Antibody Fv substitutions against a DUF86 domain-containing protein

The target is a DUF86 domain-containing protein from the TACK group.

Target sequence: MPSPGLVGRISRFKVAISRLKSIRSMGRERYFSDPFVMDSTERNFQVAIEAVLDVGSFIVARKGGPVPSKYREIGPLLVDMGVLDRADGEIVSSLAGLRNILVHSYSEVDHEILLSLLDRVEELEHVMSEMLGYMERERIDP

Starting Fv: VH: QVQLQQPGSELVRPGASVKLSCKASGYTFTNYYMHWVKQRPGQGLEWIGNILPRKGKTNYNEKFKRKATLTVDTSSNTAYMELSSLTSEDSAVYFCTVGNFKYWGQGTSVTVSS VL: DVVMTQTPLSLPVSLGDQASISCRSSQSFSEYSFFIFIHWYLQKPGQSPKLLIYKISNRASGVPDRFSGSGSGTDFTLKISRVEAEDLGVYFCSQRLINRLTFGGGTKLEIK

This is the structural model for those sequences.
């Protein structure tokens, strides 16, 4: 039985990634010339990151893992459960840190750093693909 | 060429405020974070904060959040830092820098004297 | 806040020596691998800092190849393979996160 909340998160992840790739193709000058582009980048990173964390938390819960009390715990738990290798788990932990900054400190985000992260969007896709592949192989229903 | 022009020195009294300027040229002023850095004599560097002129948005080191106010004037390509309620601990050289710390002004020496 | 600790505070050398300067973060960077921007600077007396190395190991434009940076986790190193007179001064590291930056306390490279 599908979970409408998680399916919606995965769908929004795909849209957010597509938008981030489009923003990346604009280049630095266009990015900094338009505050709407910068704001869109913040929002779409937040959406994509929250989707990764939500899918990860869902897997932990369905495999009977401890309920994470902080987003930062999700990456290590997925590594311990064999869902992700260590490098991918560290990516998830870094995403948890970024999400906390985006949610609590929007006005304080350094857009030079955020712009540089657009070159790493494929790492977010990779992590999501590994988690969704694990769910399919283990027949975990979203 | 990227240039950041700062006044050489400012002499100010305790309790007063001072507004330091950093006039930029040679790049698109609105599209690069301007950073401010403090250096007391014989001591290391302290990051004060930054501002992105296009958005006017600022990030502050918590230590300086009630001491420094960062602003810009995009019509003159000039960044400003106002230091308030000056004490002797504010006597230092203050640098502006852009381009992810590649380009630096020569610094303004602020002396707070009683 | 993250503290960046540099060692040594003073590094006396002879010209032609190899020099090594260490910078340690109070916080592990493995949890923030996306955000790690460790930079190194040289400041000569009466001058502004000059960027030498950015993002741990990349030399800035015009910086000689005798300068190299390395490190991971909490420990980062700047090496100078053969010290020249123009290399004397105070070296700083910095850590830049998405919303803050911290400098190390500095290392004075000076003649014995």
């Amino acid at each position: 039985m599908p979970s409408p909340g998680l399916v919606g998160r995965i769908s929004r992840f795909k849209v957010a990634i597509s938008r981030l790739k489009s923003i990346r193709s604009m280049g630095r000058e266009r990015y900094f010339s338009d505050p709407f582009v910068m704001d869109s980048t913040e929002r779409n990173f937040q959406v994509a990151i929250e989707a990764v964390l939500d899918v990860g938390s869902f897997i932990v819960a369905r495999k009977g893992g401890p309920v994470p009390s902080k987003y930062r715990e999700i990456g290590p738990l997925l590594v311990d459960m064999g869902v992700l290798d260590r490098a991918d788990g560290e990516i998830v932990s870094s995403l948890a840190g970024l999400r906390n900054i985006l949610v609590h400190s929007y006005s304080e985000v350094d857009h030079e750093i955020l712009l540089s992260l657009l070159d790493r969007v494929e790492e977010l896709e990779h992590v999501m693909s590994e988690m969704l592949g694990y769910m399919e192989r283990e027949r975990i229903d979203p | 060429q990227v240039q950041l022009q700062q006044p050489g020195s400012e002499l100010v009294r305790p309790g007063a405020s001072v507004k330091l300027s950093c006039k930029a040229s040679g790049y698109t002023f609105t599209n690069y974070y301007m950073h401010w850095v403090k250096q007391r004599p014989g001591q290391g560097l302290e990051w004060i904060g930054n501002i992105l002129p296009r958005k006017g948005k600022t990030n502050y080191n918590e230590k300086f959040k009630r001491k420094a106010t960062l602003t810009v004037d995009t019509s003159s390509n000039t960044a400003y830092m106002e230091l308030s309620s000056l004490t002797s601990e504010d006597s230092a050289v203050y640098f502006c820098t852009v381009g992810n710390f590649k380009y630096w002004g020569q610094g303004t020496s602020v002396t707070v004297s009683s | 806040d993250v503290v960046m600790t540099q060692t040594p505070l003073s590094l006396p050398v002879s010209l032609g020596d190899q020099a090594s300067i260490s910078c340690r973060s109070s916080q592990s960077f493995s949890e923030y691998s996306f955000f790690i921007f460790i930079h190194w600077y040289l400041q000569k007396p009466g001058q502004s800092p000059k960027l030498l190395i950015y993002k741990i190991s990349n030399r800035a434009s015009g910086v000689p190849d005798r300068f190299s940076g390395s490190g991971s986790g909490t420990d980062f190193t700047l090496k100078i393979s053969r010290v020249e007179a123009e290399d004397l001064g105070v070296y700083f590291c910095s850590q830049r996160l998405i919303n803050r930056l911290t400098f190390g306390g500095g290392t004075k490279l000076e003649i014995k």

All structures and binding outcomes here are computational predictions, and none comes from an assay.

The first variant combines H:Y33Q, L:Y32R and L:F34W (H: and L: mark the antibody's heavy and light chains, each numbered sequentially; target residues have no prefix). H:Tyr33 hydrogen-bonds to the Val109 and His111 backbone and lies against Asp110 through Glu112. L:Tyr32 only grazes Ser94 and Gly97, while L:Phe34 sits among the helical residues Ile91, Leu95, Leu117 and Leu124. The predicted interface is far better than that of the starting sequence.

H:Gln33 keeps both backbone bonds. L:Arg32 rests on Ala87 and Ile91, forms a salt bridge with Asp88 and bonds to Arg120 through its backbone. L:Trp34 reaches Phe45 and hydrogen-bonds to Glu123, suggesting that the indole fills this hydrophobic patch more fully while adding a polar anchor. The credit cannot be divided, and all three substitutions enter the parent sequence, the best design so far.

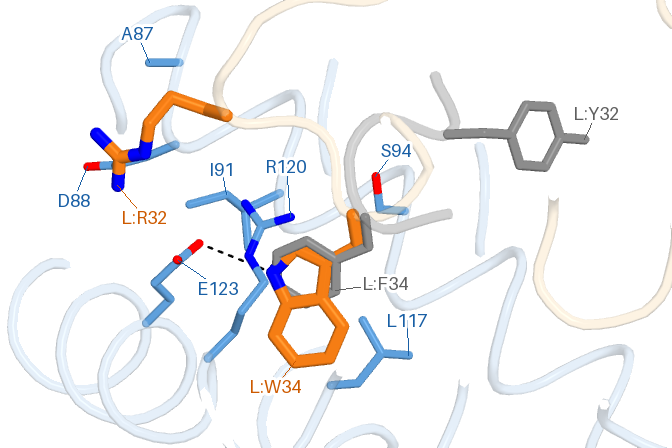
L:F34W and L:Y32R, with old side chains in gray, new ones in orange, and target residues including Asp88, Ile91, Arg120 and Glu123 in blue. In every panel, a dashed line is a polar contact in that particular model; a bond that most other predictions lack is treated as absent in the text.

Next come H:Y32L, H:T58L and H:G99N. H:Tyr32 leans on Phe32, H:Thr58 skims Tyr106 through Glu108, and H:Gly99 hardly reaches Arg28 and Glu112. Placed in the parent sequence, these substitutions leave predicted binding about where it was. H:Leu32 still meets Phe32, H:Leu58 makes a backbone bond with Tyr106, and H:Asn99 bonds to Arg28. Losses elsewhere, including the bond from L:Trp34 to Ser94, may offset these gains. The parent sequence stays.

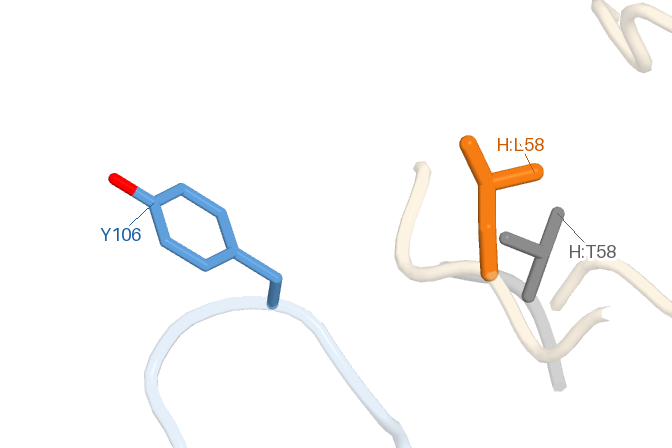
H:T58L beside target Tyr106.

H:R54W is paired with L:F35P. H:Arg54 touches Pro35 and forms a salt bridge with Asp39, and L:Phe35 rests on Ser94. The variant shows greatly reduced predicted binding and is dropped. No reliable bound arrangement emerges, so there are no new contacts to read. The bulky indole may fit poorly near Pro35, or proline may distort the loop carrying L:Trp34.

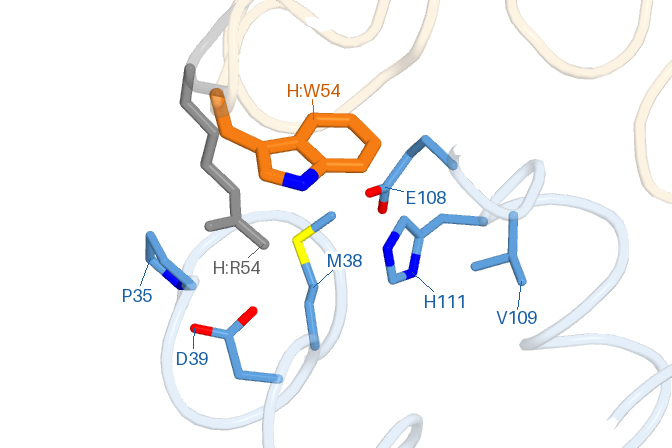
H:R54W laid onto the earlier design's pose, near target Pro35, Met38, Asp39 and Glu108.

H:R54Y and L:W34F replace the same arginine and the tryptophan that contacts Phe45, Leu95 and Glu123. The modelled interface is far worse than that of the parent sequence, with no dependable placement of the Fv, and neither is kept. Phenylalanine cannot make the indole's hydrogen bond, and an aromatic ring at H:54 is again a suspect, but the two effects are not separated.

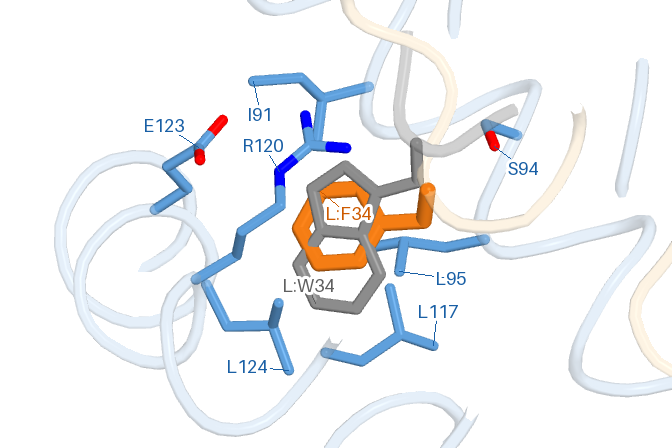
L:W34F among target Ile91, Leu95, Leu117, Glu123 and Leu124.

The next variant carries H:K57T, H:N100K and L:I98M. H:Lys57 bonds to the Ser105 backbone and touches Glu108, and H:Asn100 touches Glu112. L:Ile98 nestles against Leu98, Ile101 and Val109, pairing its backbone with that of Asp110. In the parent sequence, the set shifts predicted binding very unfavorably and is discarded. The complex is too uncertain to interpret, though flexible methionine may fill the site less neatly than branched isoleucine.

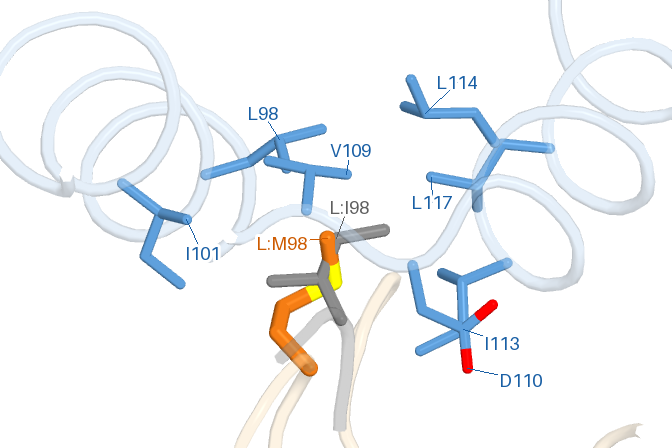
L:I98M with target Leu98, Ile101, Val109 and Asp110.

H:N31A and L:N99T replace two asparagines: H:Asn31 bonds to the Phe32 backbone, and L:Asn99 lies against Ile101. This variant shows much weaker computed binding and is not retained. H:Ala31 touches Phe32 without the hydrogen bond, L:Thr99 still meets Ile101, and H:Gln33 trades its His111 bond for others. The lost bonds may matter, but these modest changes do not readily explain so large a drop.

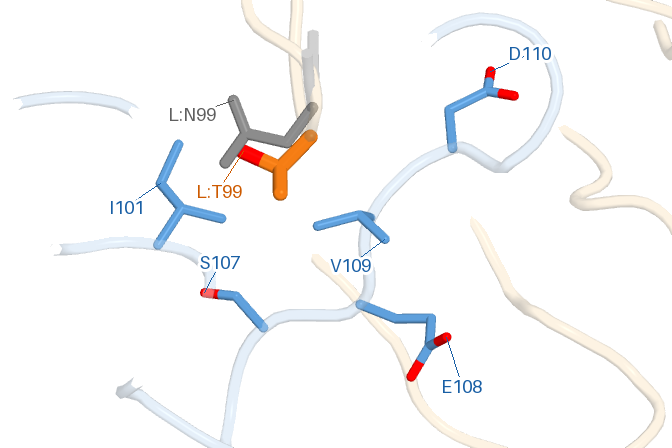
L:N99T near target Ile101 and Ser107 through Asp110.

H:K55E comes with L:I98T. H:Lys55 forms salt bridges with Asp39, Glu42 and Glu108, while L:Ile98 occupies the nonpolar site by Ile101 and Val109. The predicted interface is far worse than that of the parent sequence, which stands. Without a trustworthy pose, the reasoning rests on chemistry: glutamate would probably be repelled by the acidic cluster, and threonine offers less hydrophobic surface than isoleucine.

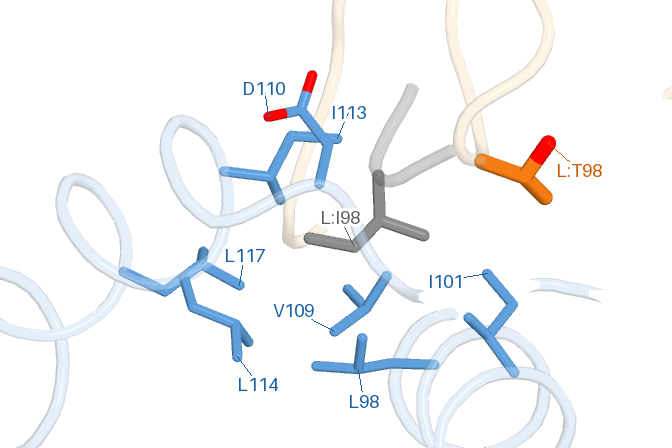
L:I98T with target Leu98, Ile101, Val109 and Ile113.

L:S30L and L:R96Q follow. L:Ser30 hydrogen-bonds to Glu90, and L:Arg96 pairs with Asp110 while lying along Ile113. Placed in the parent sequence, they shift expected binding unfavorably and are left out. L:Leu30 finds no lasting contact, and L:Gln96 keeps Ile113 but loses the salt bridge. Each removes a partner for a target carboxylate, so either could account for the decline.

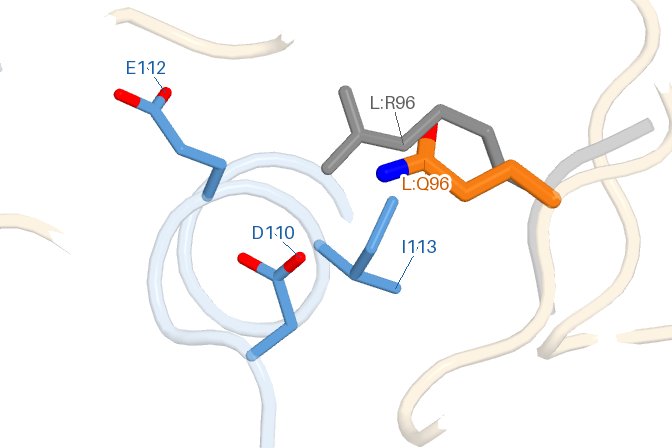
L:R96Q beside target Asp110, Glu112 and Ile113.

H:N31A, H:N100Y and L:I98Y alter residues that contact Phe32, Glu112 and the Ile101 site, respectively. The variant shows sharply reduced predicted binding and is set aside. It yields no convincing complex. Tyrosine may be too large for the space L:Ile98 occupies, although H:N31A also appears in an earlier unfavorable variant.

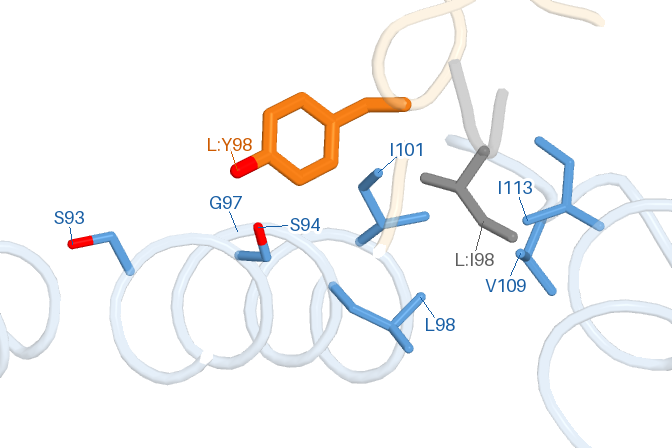
L:I98Y near target Gly97, Leu98, Ile101 and Val109.

L:F35I and L:I36S change neighbors in the first light-chain loop. L:Phe35 rests on Ser94, and L:Ile36 has no persistent contact with the target. The computed interface is better than that of the parent sequence. L:Ile35 settles against Gly97 and Leu98, while L:Ser36 stays unengaged. Elsewhere, H:His35 gains a bond to Asp110 and L:Arg32 loses its Asp88 salt bridge. The smaller branched side chain may sit closer to the helix where Gly97 leaves room, though an indirect effect of the serine is possible. Both are carried forward.

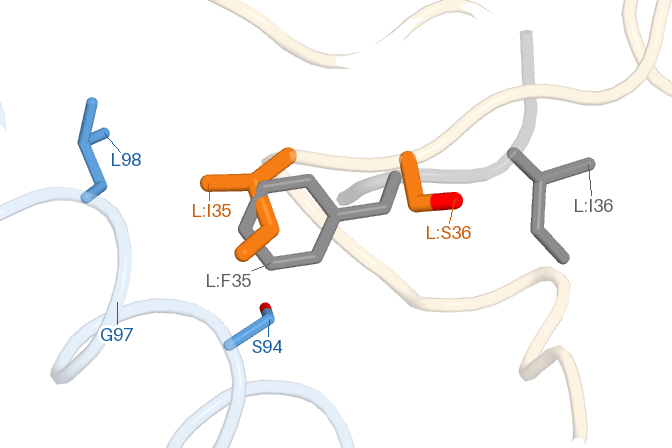
L:F35I and L:I36S with target Ser94, Gly97 and Leu98.

H:R54I and H:K55R are tried together. H:Arg54 contacts Pro35 and Asp39, and H:Lys55 engages Asp39, Glu42 and Glu108. In the parent sequence, the pair leaves modelled binding essentially unchanged and is not adopted. H:Ile54 lies on Ser33 and Pro35, and H:Arg55 keeps the acidic partners while adding Met38. The salt bridge from H:54 thus seems dispensable, at least with arginine next door.

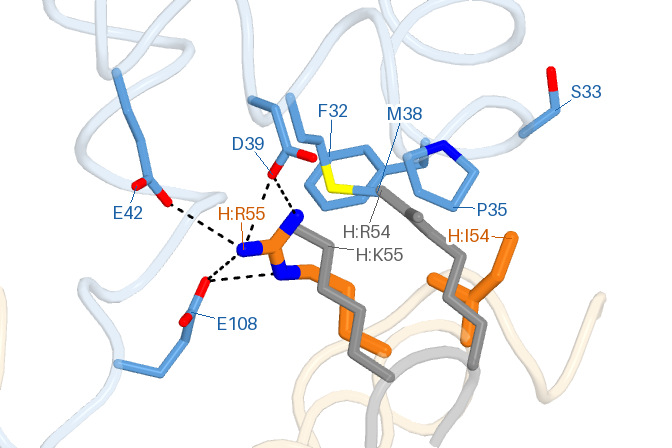
H:K55R and H:R54I near target Pro35, Met38, Asp39, Glu42 and Glu108, with the old binder laid onto the new pose.

Another variant joins H:Y32R, H:K57N, L:R96N and L:I98Y. H:Tyr32 touches Phe32, H:Lys57 meets Ser105 and Glu108, and L:Arg96 and L:Ile98 both hold Asp110 and Ile113. It shows greatly reduced predicted binding and is dropped. H:Arg32 pairs with Glu112 but sits near the like-charged Arg28, and H:Asn57 bonds to Glu108. L:Asn96 disengages, and L:Tyr98 retains only Ile101. H:Gln33 also loses its bonds to Val109 and His111, so a loosened grip around Asp110 is a plausible cause.

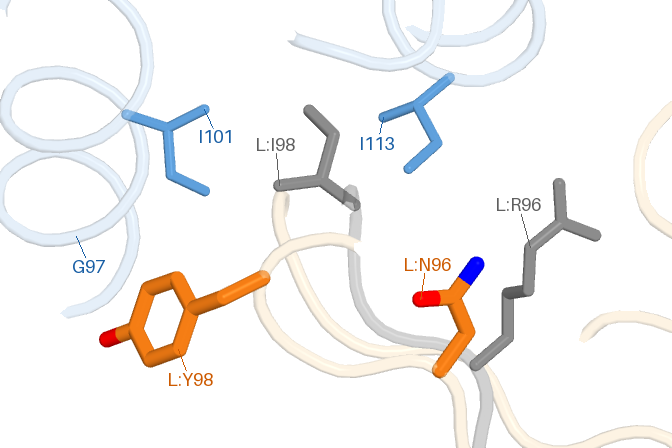
L:I98Y and L:R96N near target Gly97, Ile101 and Ile113, with the old binder laid onto the new pose.

L:R32Y and L:S33A replace residues whose backbones both bond to Arg120. In the current parent sequence, L:Arg32 also covers Ala87 and Ile91 and pairs with Glu123. The predicted interface is far worse than the parent's, and neither is kept. L:Tyr32 only brushes Ser94, and the L:Ala33 backbone bonds to Ser94 instead of Arg120. The loop appears to slip back toward its starting arrangement, suggesting that arginine helps position it, though the alanine may contribute.

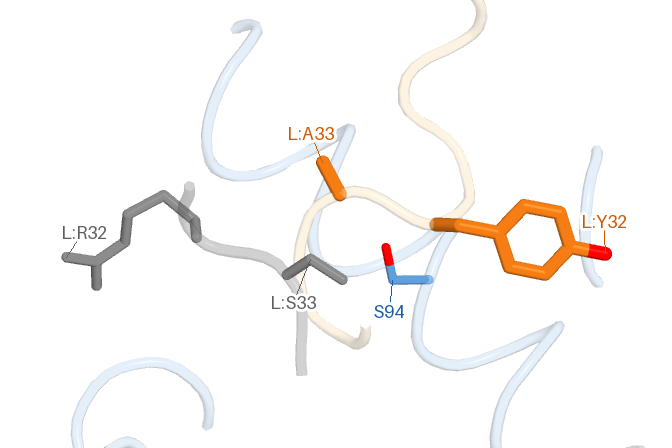
L:R32Y and L:S33A beside target Ser94, with the old binder laid onto the new pose.

H:Q33Y, L:F37I and L:L97M come next. H:Gln33 bonds to the Val109 and His111 backbone, L:Phe37 presses on Ile113, and L:Leu97 just grazes it. Placed in the parent sequence, they shift computed binding very unfavorably and are discarded. H:Tyr33 preserves both bonds, L:Met97 remains marginal, and L:Ile37 loses steady contact. The uncovered Ile113 may be responsible, as may the larger tyrosine, since neighboring heavy-chain contacts rearrange.

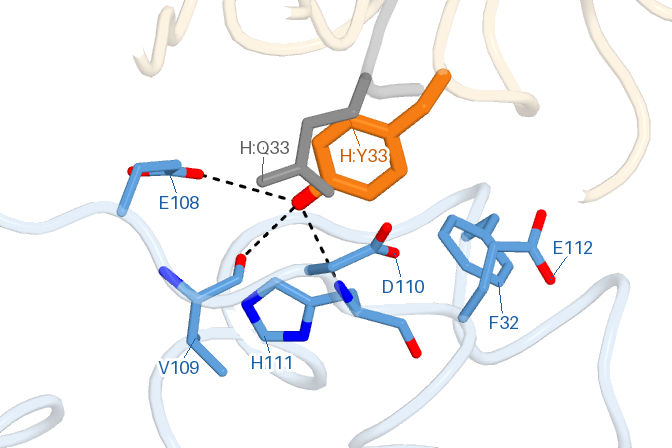
H:Q33Y with target Phe32 and Glu108 through Glu112.

H:R54I and H:K55R return alongside H:T58Y and L:L97F. H:Arg54 meets Pro35 and Asp39, and H:Lys55 faces the acidic cluster. H:Thr58 skims Tyr106 and Ser107, and L:Leu97 skims Ile113. The variant shows improved predicted binding, and all four are kept. H:Ile54 again lies on Ser33 and Pro35, while H:Arg55 keeps the salt bridges and touches both Met38 and His111. Because that pair alone makes little difference in the same parent sequence, the gain seems to need H:T58Y, L:L97F or both. Neither new ring makes firm contact with the target, so direct contacts do not explain it; they may shape the loops.

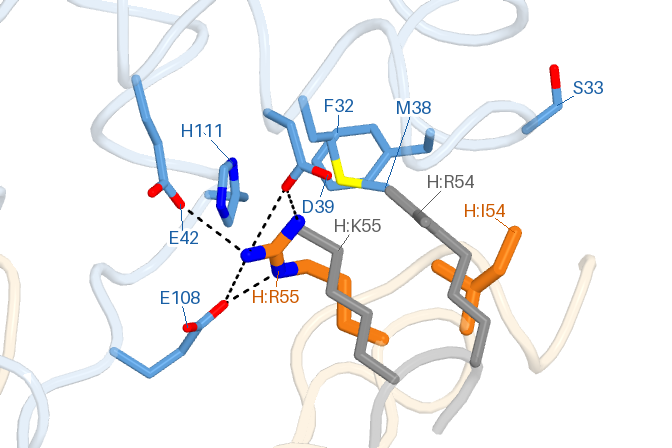
H:K55R and H:R54I near target Ser33, Met38, Asp39, Glu42, Glu108 and His111, with the old binder laid onto the new pose.

This variant is the best overall, with a confidently modelled interface and far better predicted binding than the start. It carries H:Y33Q, H:R54I, H:K55R, H:T58Y, L:Y32R, L:F34W, L:F35I, L:I36S and L:L97F.

Final Fv: VH: QVQLQQPGSELVRPGASVKLSCKASGYTFTNYQMHWVKQRPGQGLEWIGNILPIRGKYNYNEKFKRKATLTVDTSSNTAYMELSSLTSEDSAVYFCTVGNFKYWGQGTSVTVSS VL: DVVMTQTPLSLPVSLGDQASISCRSSQSFSERSWISFIHWYLQKPGQSPKLLIYKISNRASGVPDRFSGSGSGTDFTLKISRVEAEDLGVYFCSQRFINRLTFGGGTKLEIK

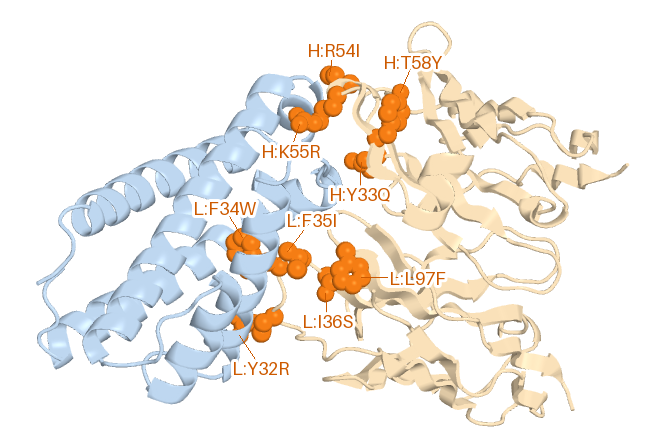
The whole final complex, with the target in pale blue, the binder in pale orange and side chains that differ from the start as orange spheres.

Every variant changes several residues, so preferences at single positions remain inferences. Along the target's hydrophobic helices, the predictions favor tryptophan at L:34, reaching Phe45 and bonding to Glu123, flanked by arginine at L:32 and a compact isoleucine at L:35. Around Asp110 and Ile113, they favor arginine at L:96 for the salt bridge, isoleucine at L:98 for close nonpolar packing, phenylalanine at L:37, and glutamine at H:33 for bonds to the target backbone. Facing Asp39, Glu42 and Glu108, they favor a positive charge at H:55, with either arginine or isoleucine tolerated at H:54.

The predictions disfavor variants with an aromatic ring at H:54, an acid at H:55, proline at L:35, alanine at H:31, a neutral amide at L:96, or methionine, threonine or tyrosine at L:98. Overall, they favor nonpolar side chains sized to each patch, bordered by positive charges and hydrogen-bond donors that meet the target's carboxylates and exposed backbone.